Student: What surface of the target does this minibinder cover?

Tutor: It covers a strand edge, a neighbouring hydrophobic patch and a nearby pair of charged residues on a bacterial protein of the phage Gp37/Gp68 family.

Student: Here is the target: MADSTQIEWTDSTWNPVTGCTKITAGCDFCYAERFSERFRGVPGHPFEQGFDLTLRPKRLDQPLHWREPRRIFVNSMSDLFHKEVPVSFIDTVFDTMENASWHTYQVLTKRSSLMARYLRNRYGTKLAPPHIWLGVSIEDAKNAVRLKHLKAAQAATKFVSFEPLIGPVGDVDLEGDLLP

And the 73-residue starting binder: MISSLIVILKYSPGVKWSDRFLRSILRIPAAVERGELDRVPLPPGIRERVRLDPSRNEAVIDIPDDDDDRRRR

In silico complex, binder last:
Amino acid sequence: MADSTQIEWTDSTWNPVTGCTKITAGCDFCYAERFSERFRGVPGHPFEQGFDLTLRPKRLDQPLHWREPRRIFVNSMSDLFHKEVPVSFIDTVFDTMENASWHTYQVLTKRSSLMARYLRNRYGTKLAPPHIWLGVSIEDAKNAVRLKHLKAAQAATKFVSFEPLIGPVGDVDLEGDLLP
Amino acid sequence: MISSLIVILKYSPGVKWSDRFLRSILRIPAAVERGELDRVPLPPGIRERVRLDPSRNEAVIDIPDDDDDRRRR
């Protein structure tokens, strides 16, 4: 699963955390949630806890096993900066990304204020290196505040992922200068 | 969830992200979808720094220096 992806801008996905709580009206992890919830309560199954937030420490070294450089999407089944993810676990994820430096990591979050705080604490006055991209999801106009957090984020490479839209963001009338 | 478009922003330490620039970023998806990026009234410094890669569904922007913005009128 992590070796390939259907996402055009990335080569692989890496999910050291799975599970999440929806924070917007969008369907962020619809397939993963539906798949995982089928196994809720099945003893011994990896998704016995359904789509509840779950740390996957056995996956922490996965990028080291990929010898060829890849663009790696972090984290298609969760948000690394979820409040319940311990800082020490996030540190280990970032240590891996710095050590396996032949890859490009696309770290995407909807928890942009927590991301900015984490980067400030980890890097101080420095920036996350250019092979670790820090980005935010934008689903509609309500998410535009995430750009302000991205502005503050201490990263050499930043990005914005425009998700399938539910609201008026992406509407040609959004700016008032475009035709309907 | 898998996004439909990624916009990559190469950070320059001397560049400031104005509200005008942030609003320009929000207009990029509609412009790309319509094939009308050259016709959308993006700030001049932003439009000429946007490079598209359709094979990866991405746009790359080298964020302009403040001095470059002044030369734009």

How much is known about their binding?

Tutor: However plausible, the structures and binding effects are all computed, not measured. Each design edits the best binder so far, the incumbent, and is compared with it.

Student: What do I6F and R56S do?

Tutor: They are expected to reduce affinity greatly. Binder Ile6 rests against target Trp9 and Phe159, while binder Arg56 forms a salt bridge with target Asp11. Phenylalanine may crowd the strand, and serine cannot keep that bridge, but this design cannot be placed reliably, so its contacts are unknown.

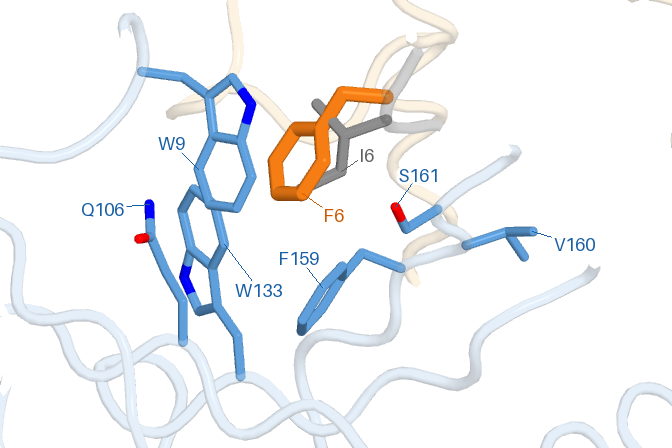
I6F near target Trp9 and Phe159, with the old side chain gray, the new one orange and target residues blue. Throughout, dashed lines are the polar contacts of just the one model drawn; only those that persist from model to model count as bonds in the text.

Student: And I2L, I6T and Y11Q?

Tutor: This design is expected to enhance affinity and becomes the incumbent. Binder Thr6, branched and suited to a strand like isoleucine, keeps target Phe159 but leaves Trp9. Binder Gln11 trades tyrosine's packing for a hydrogen bond to target Ala155's backbone, while binder Leu2 makes no lasting contact. No single edit can take the credit.

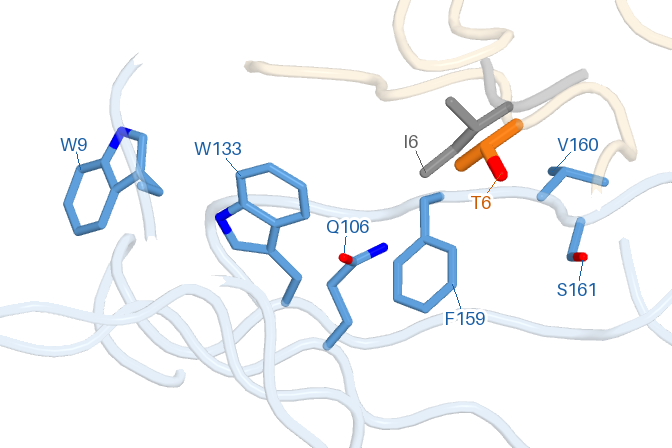
I6T beside target Trp9, Trp133 and Phe159.

Student: What about L26R, S55Y and R56K?

Tutor: Expect a large reduction in affinity. Binder Arg26 still meets target Leu147, probably putting charge in a greasy site. Binder Lys56 reaches target Trp9 but loses the Asp11 bridge, and binder Tyr55 finds no steady partner.

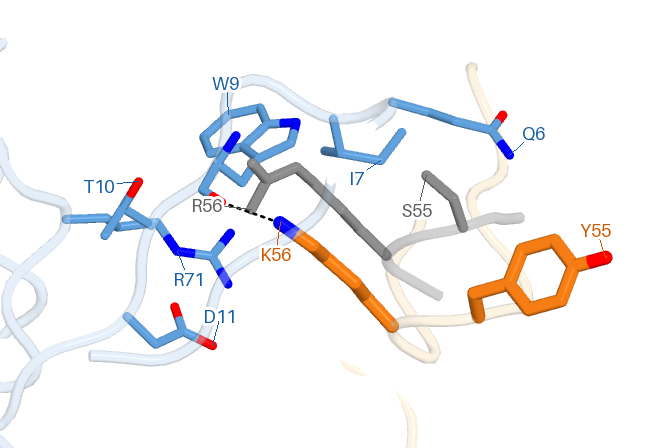
R56K and S55Y with target Trp9, Asp11 and Arg71.

Student: How do I8M and L26E fare?

Tutor: Affinity is expected to fall sharply, and no dependable complex emerges. The incumbent's Ile8 lies against target Trp133, and its Leu26 against target Leu147. Burying glutamate there could be costly, though methionine may also contribute.

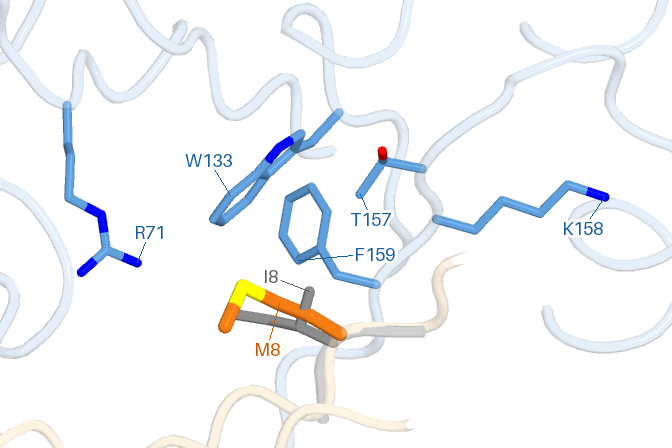
I8M near target Trp133 and Phe159.

Student: What happens with K10M and L26F?

Tutor: They are expected to reduce affinity greatly. On the binder's helix, Phe26 adds target Phe162, Val169 and Val172 to its Leu147 contact, while binder position 10 stays peripheral. Binder Gln11 loses its bond to target Ala155. The ring may fit poorly despite touching more.

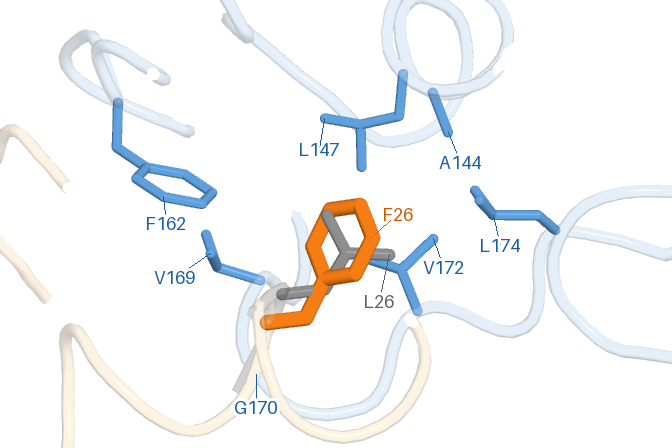
L26F among target Leu147, Phe162, Val169 and Val172.

Student: And K10R with R56I?

Tutor: Reduced affinity is expected. Binder Arg10 only grazes the target, as lysine does. In the binder's loop, Ile56 gives up the bridge to target Asp11, a plausible cause, and the bond to target Ala155 also goes.

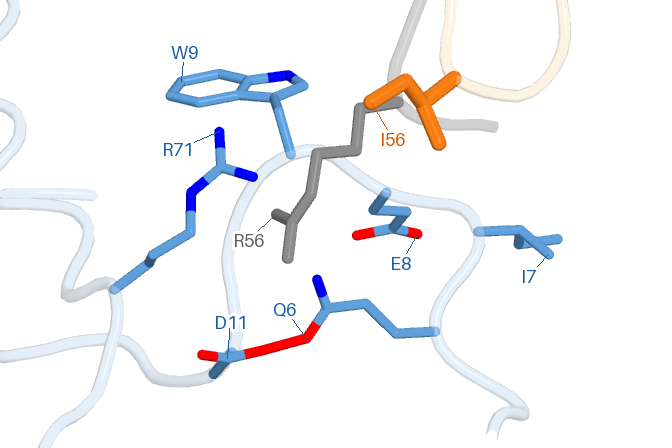
R56I near target Glu8, Asp11 and Arg71.

Student: What of L26A and S55D?

Tutor: This pair is expected to reduce affinity. Binder Ala26 no longer reaches target Leu147, perhaps leaving the patch underfilled. Binder position 55 has no stable contact either way.

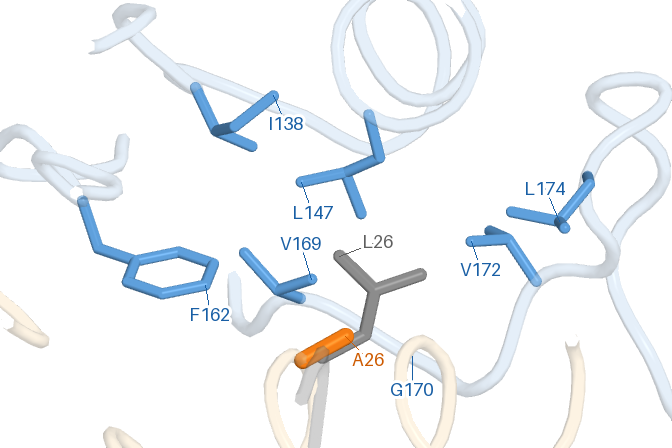
L26A facing target Leu147, Phe162 and Val169.

Student: How about K10M, R23E and E58I?

Tutor: The prediction is reduced affinity. Binder Ile58 exchanges glutamate's salt bridge with target Arg71 for packing against target Trp9. The binder shifts, losing its bridge to target Asp11 too. Its positions 10 and 23 contribute little contact, so the lost charge pairs seem the likelier cause.

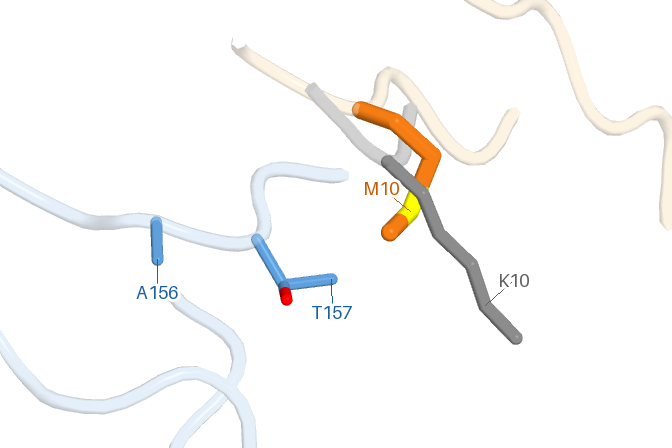
K10M beside target Ala156 and Thr157.

Student: What comes of K16S and F21L?

Tutor: They are expected to enhance affinity, and both are carried forward. Binder Ser16 brushes target Lys151, so removing lysine may ease repulsion. Binder position 21 stays off the target, but its helix neighbour Ile25 gains target Leu147. The bond to target Ala155 disappears, suggesting it is dispensable.

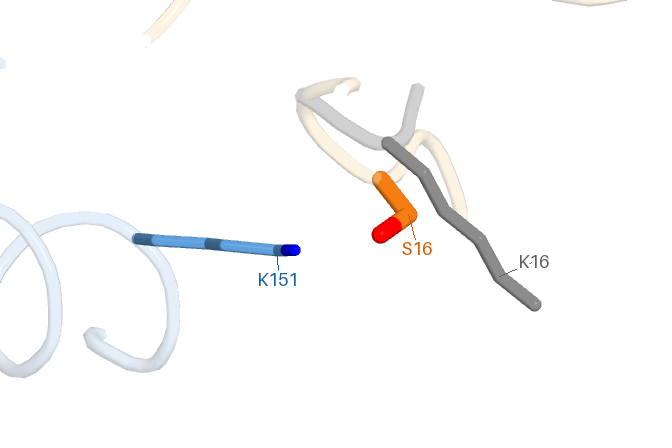
K16S near target Lys151.

Student: And E33R with R39K?

Tutor: Predicted affinity is essentially unchanged, so the incumbent stays. Neither position holds on to the target before or after, which fits that outcome.

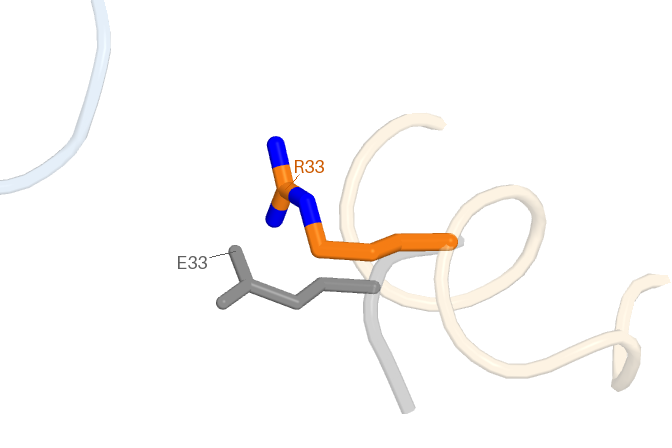
E33R, with no target residue close enough to draw.

Student: What do L5V, L9I and E58D give?

Tutor: They are expected to reduce affinity. Binder Val5 and Ile9 keep their backbone hydrogen bonds to target Phe162 and Lys158. Binder Asp58 retains its charge but loses target Arg71, perhaps because it is shorter. The binder also shifts, and its bridge to target Asp11 breaks.

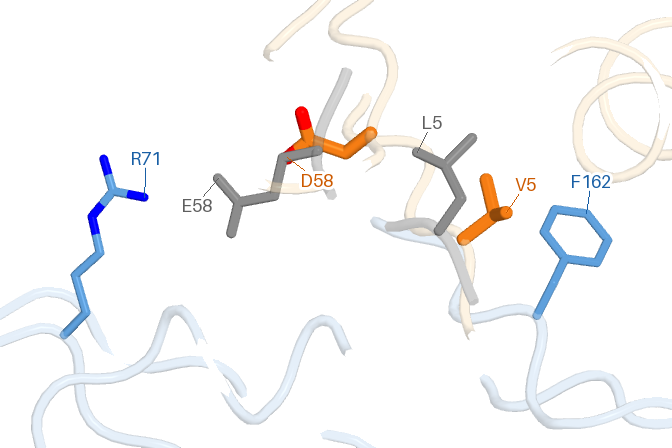
L5V and E58D with target Phe162 and Arg71.

Student: What about L2F, K10E and D19S?

Tutor: A reduction in affinity is expected. Binder positions 2 and 10 still only skim the target, and binder Ser19 loses aspartate's faint contact with target Lys151. Lost attraction might matter, but these contacts explain little.

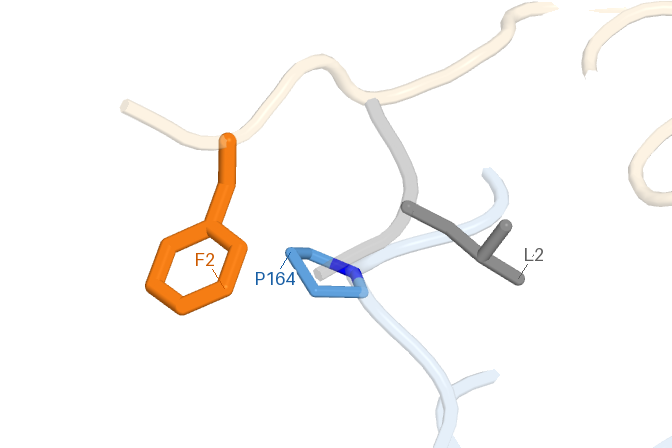
L2F near target Pro164, with the old binder laid onto the new pose.

Student: And L26F, R27L and E58V?

Tutor: This design is expected to reduce affinity substantially. Binder Phe26 adds target Ile138 and Ala144, and binder Leu27 gains target Leu174. However, binder Val58 meets target Trp9 instead of Arg71, both salt bridges vanish, and binder Ile25 leaves target Leu147. Extra hydrophobic contact apparently cannot compensate.

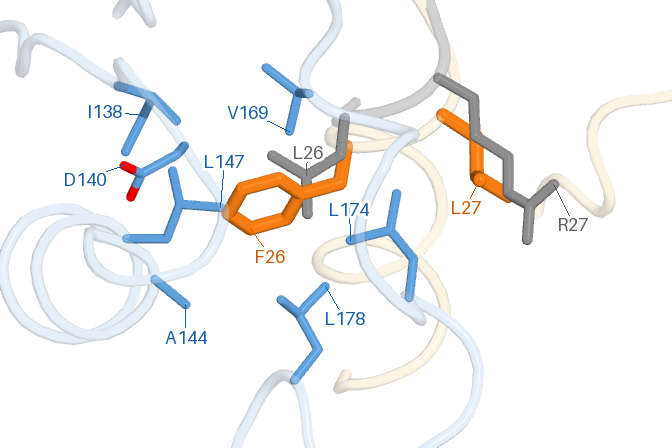
L26F and R27L among target Ile138, Ala144, Leu147 and Leu174.

Student: How do I8A, I25V and L26M compare?

Tutor: Affinity is expected to drop. Binder Ala8 offers target Trp133 less surface, and binder Val25 keeps target Phe162 but loses Leu147. Binder Met26 extends to target Ile138 and Phe162, possibly too little to offset two trimmed side chains.

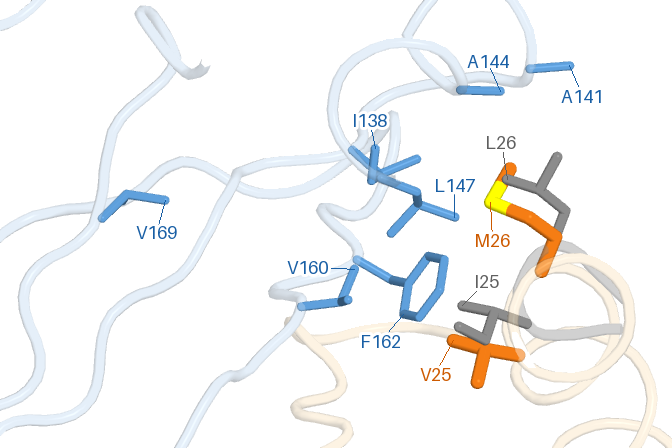
L26M and I25V beside target Ile138, Leu147 and Phe162.

Student: What follows from D19T, R56L and E58W?

Tutor: Greatly reduced affinity is expected. Binder Leu56 and Trp58 cannot form the salt bridges to target Asp11 and Arg71, and the new tryptophan's contact with target Trp9 seems a poor substitute. Binder Thr19 also loses a light touch on target Lys151.

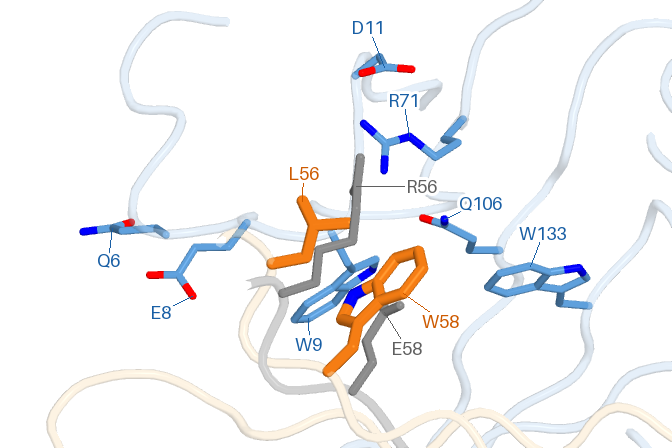
R56L and E58W near target Trp9, Asp11 and Arg71.

Student: And S3N with V7N?

Tutor: They are expected to reduce affinity severely. The incumbent's Ser3 is marginal, but its Val7 hydrogen-bonds to target Val160's backbone and leans on target Phe162. Polar asparagine favors strands less and may disturb that pairing, though the new complex is too uncertain to tell.

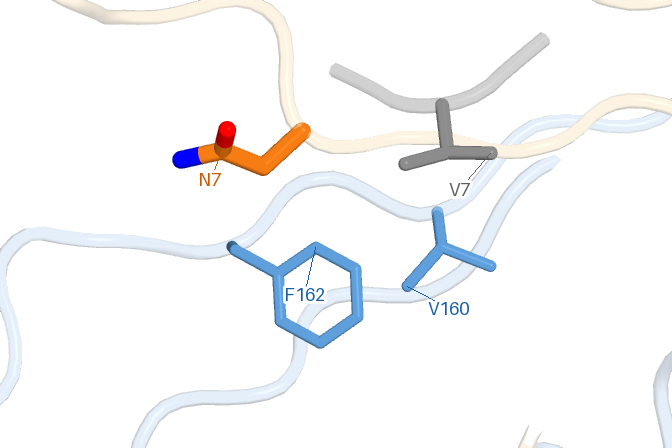
V7N beside target Val160 and Phe162, with the variant laid onto the earlier design's pose.

Student: What do R27L, E33R and S55R do?

Tutor: Together they are expected to enhance affinity, giving a new incumbent. None of these positions touches the target steadily before or after, so their contacts do not explain the gain.

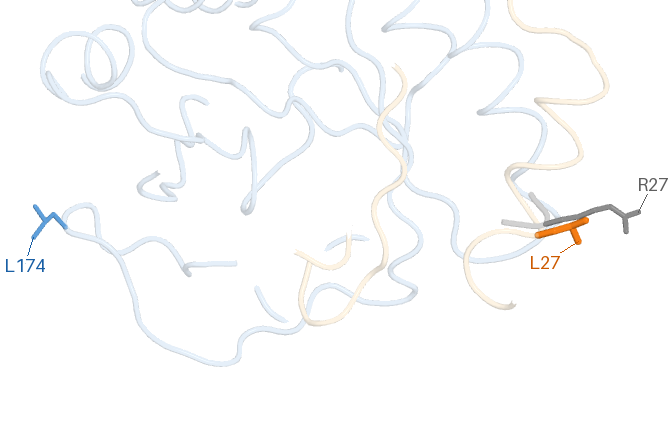
R27L near target Leu174.

Student: Which design is best overall?

Tutor: That one, with far better predicted binding than the start. It carries I2L, I6T, Y11Q, K16S, F21L, R27L, E33R and S55R: MLSSLTVILKQSPGVSWSDRLLRSILLIPAAVRRGELDRVPLPPGIRERVRLDPRRNEAVIDIPDDDDDRRRR

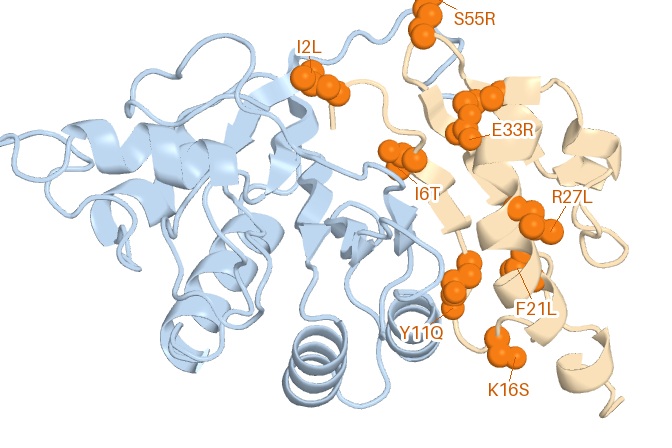
The whole final complex, with the target pale blue, the binder pale orange and side chains that differ from the start as orange spheres.

Student: So what does this target want from a binder?

Tutor: The predictions favor three features, though edits made in groups leave individual effects uncertain. First, binder positions 5, 7, 9 and 11 pair their backbones with target Phe162, Val160, Lys158 and Ala156. Branched side chains suit this strand, with binder Thr6, Val7 and Ile8 against target Phe159, Phe162 and Trp133.

Second, the binder's helix lays aliphatic Leu22, Ile25 and Leu26 around target Leu147, while binder Trp17 covers target Leu150 and Lys151. Every design replacing binder Leu26 fares worse, whether with a charged, small, aromatic or flexible side chain.

Third, binder Arg56 and Glu58 supply long, charged side chains for target Asp11 and Arg71, and binder Asp19 pairs with target Lys151. The predictions favor keeping these pairs and avoiding charge in the hydrophobic patch, trimmed packing residues, and trades of salt bridges for greasy contacts.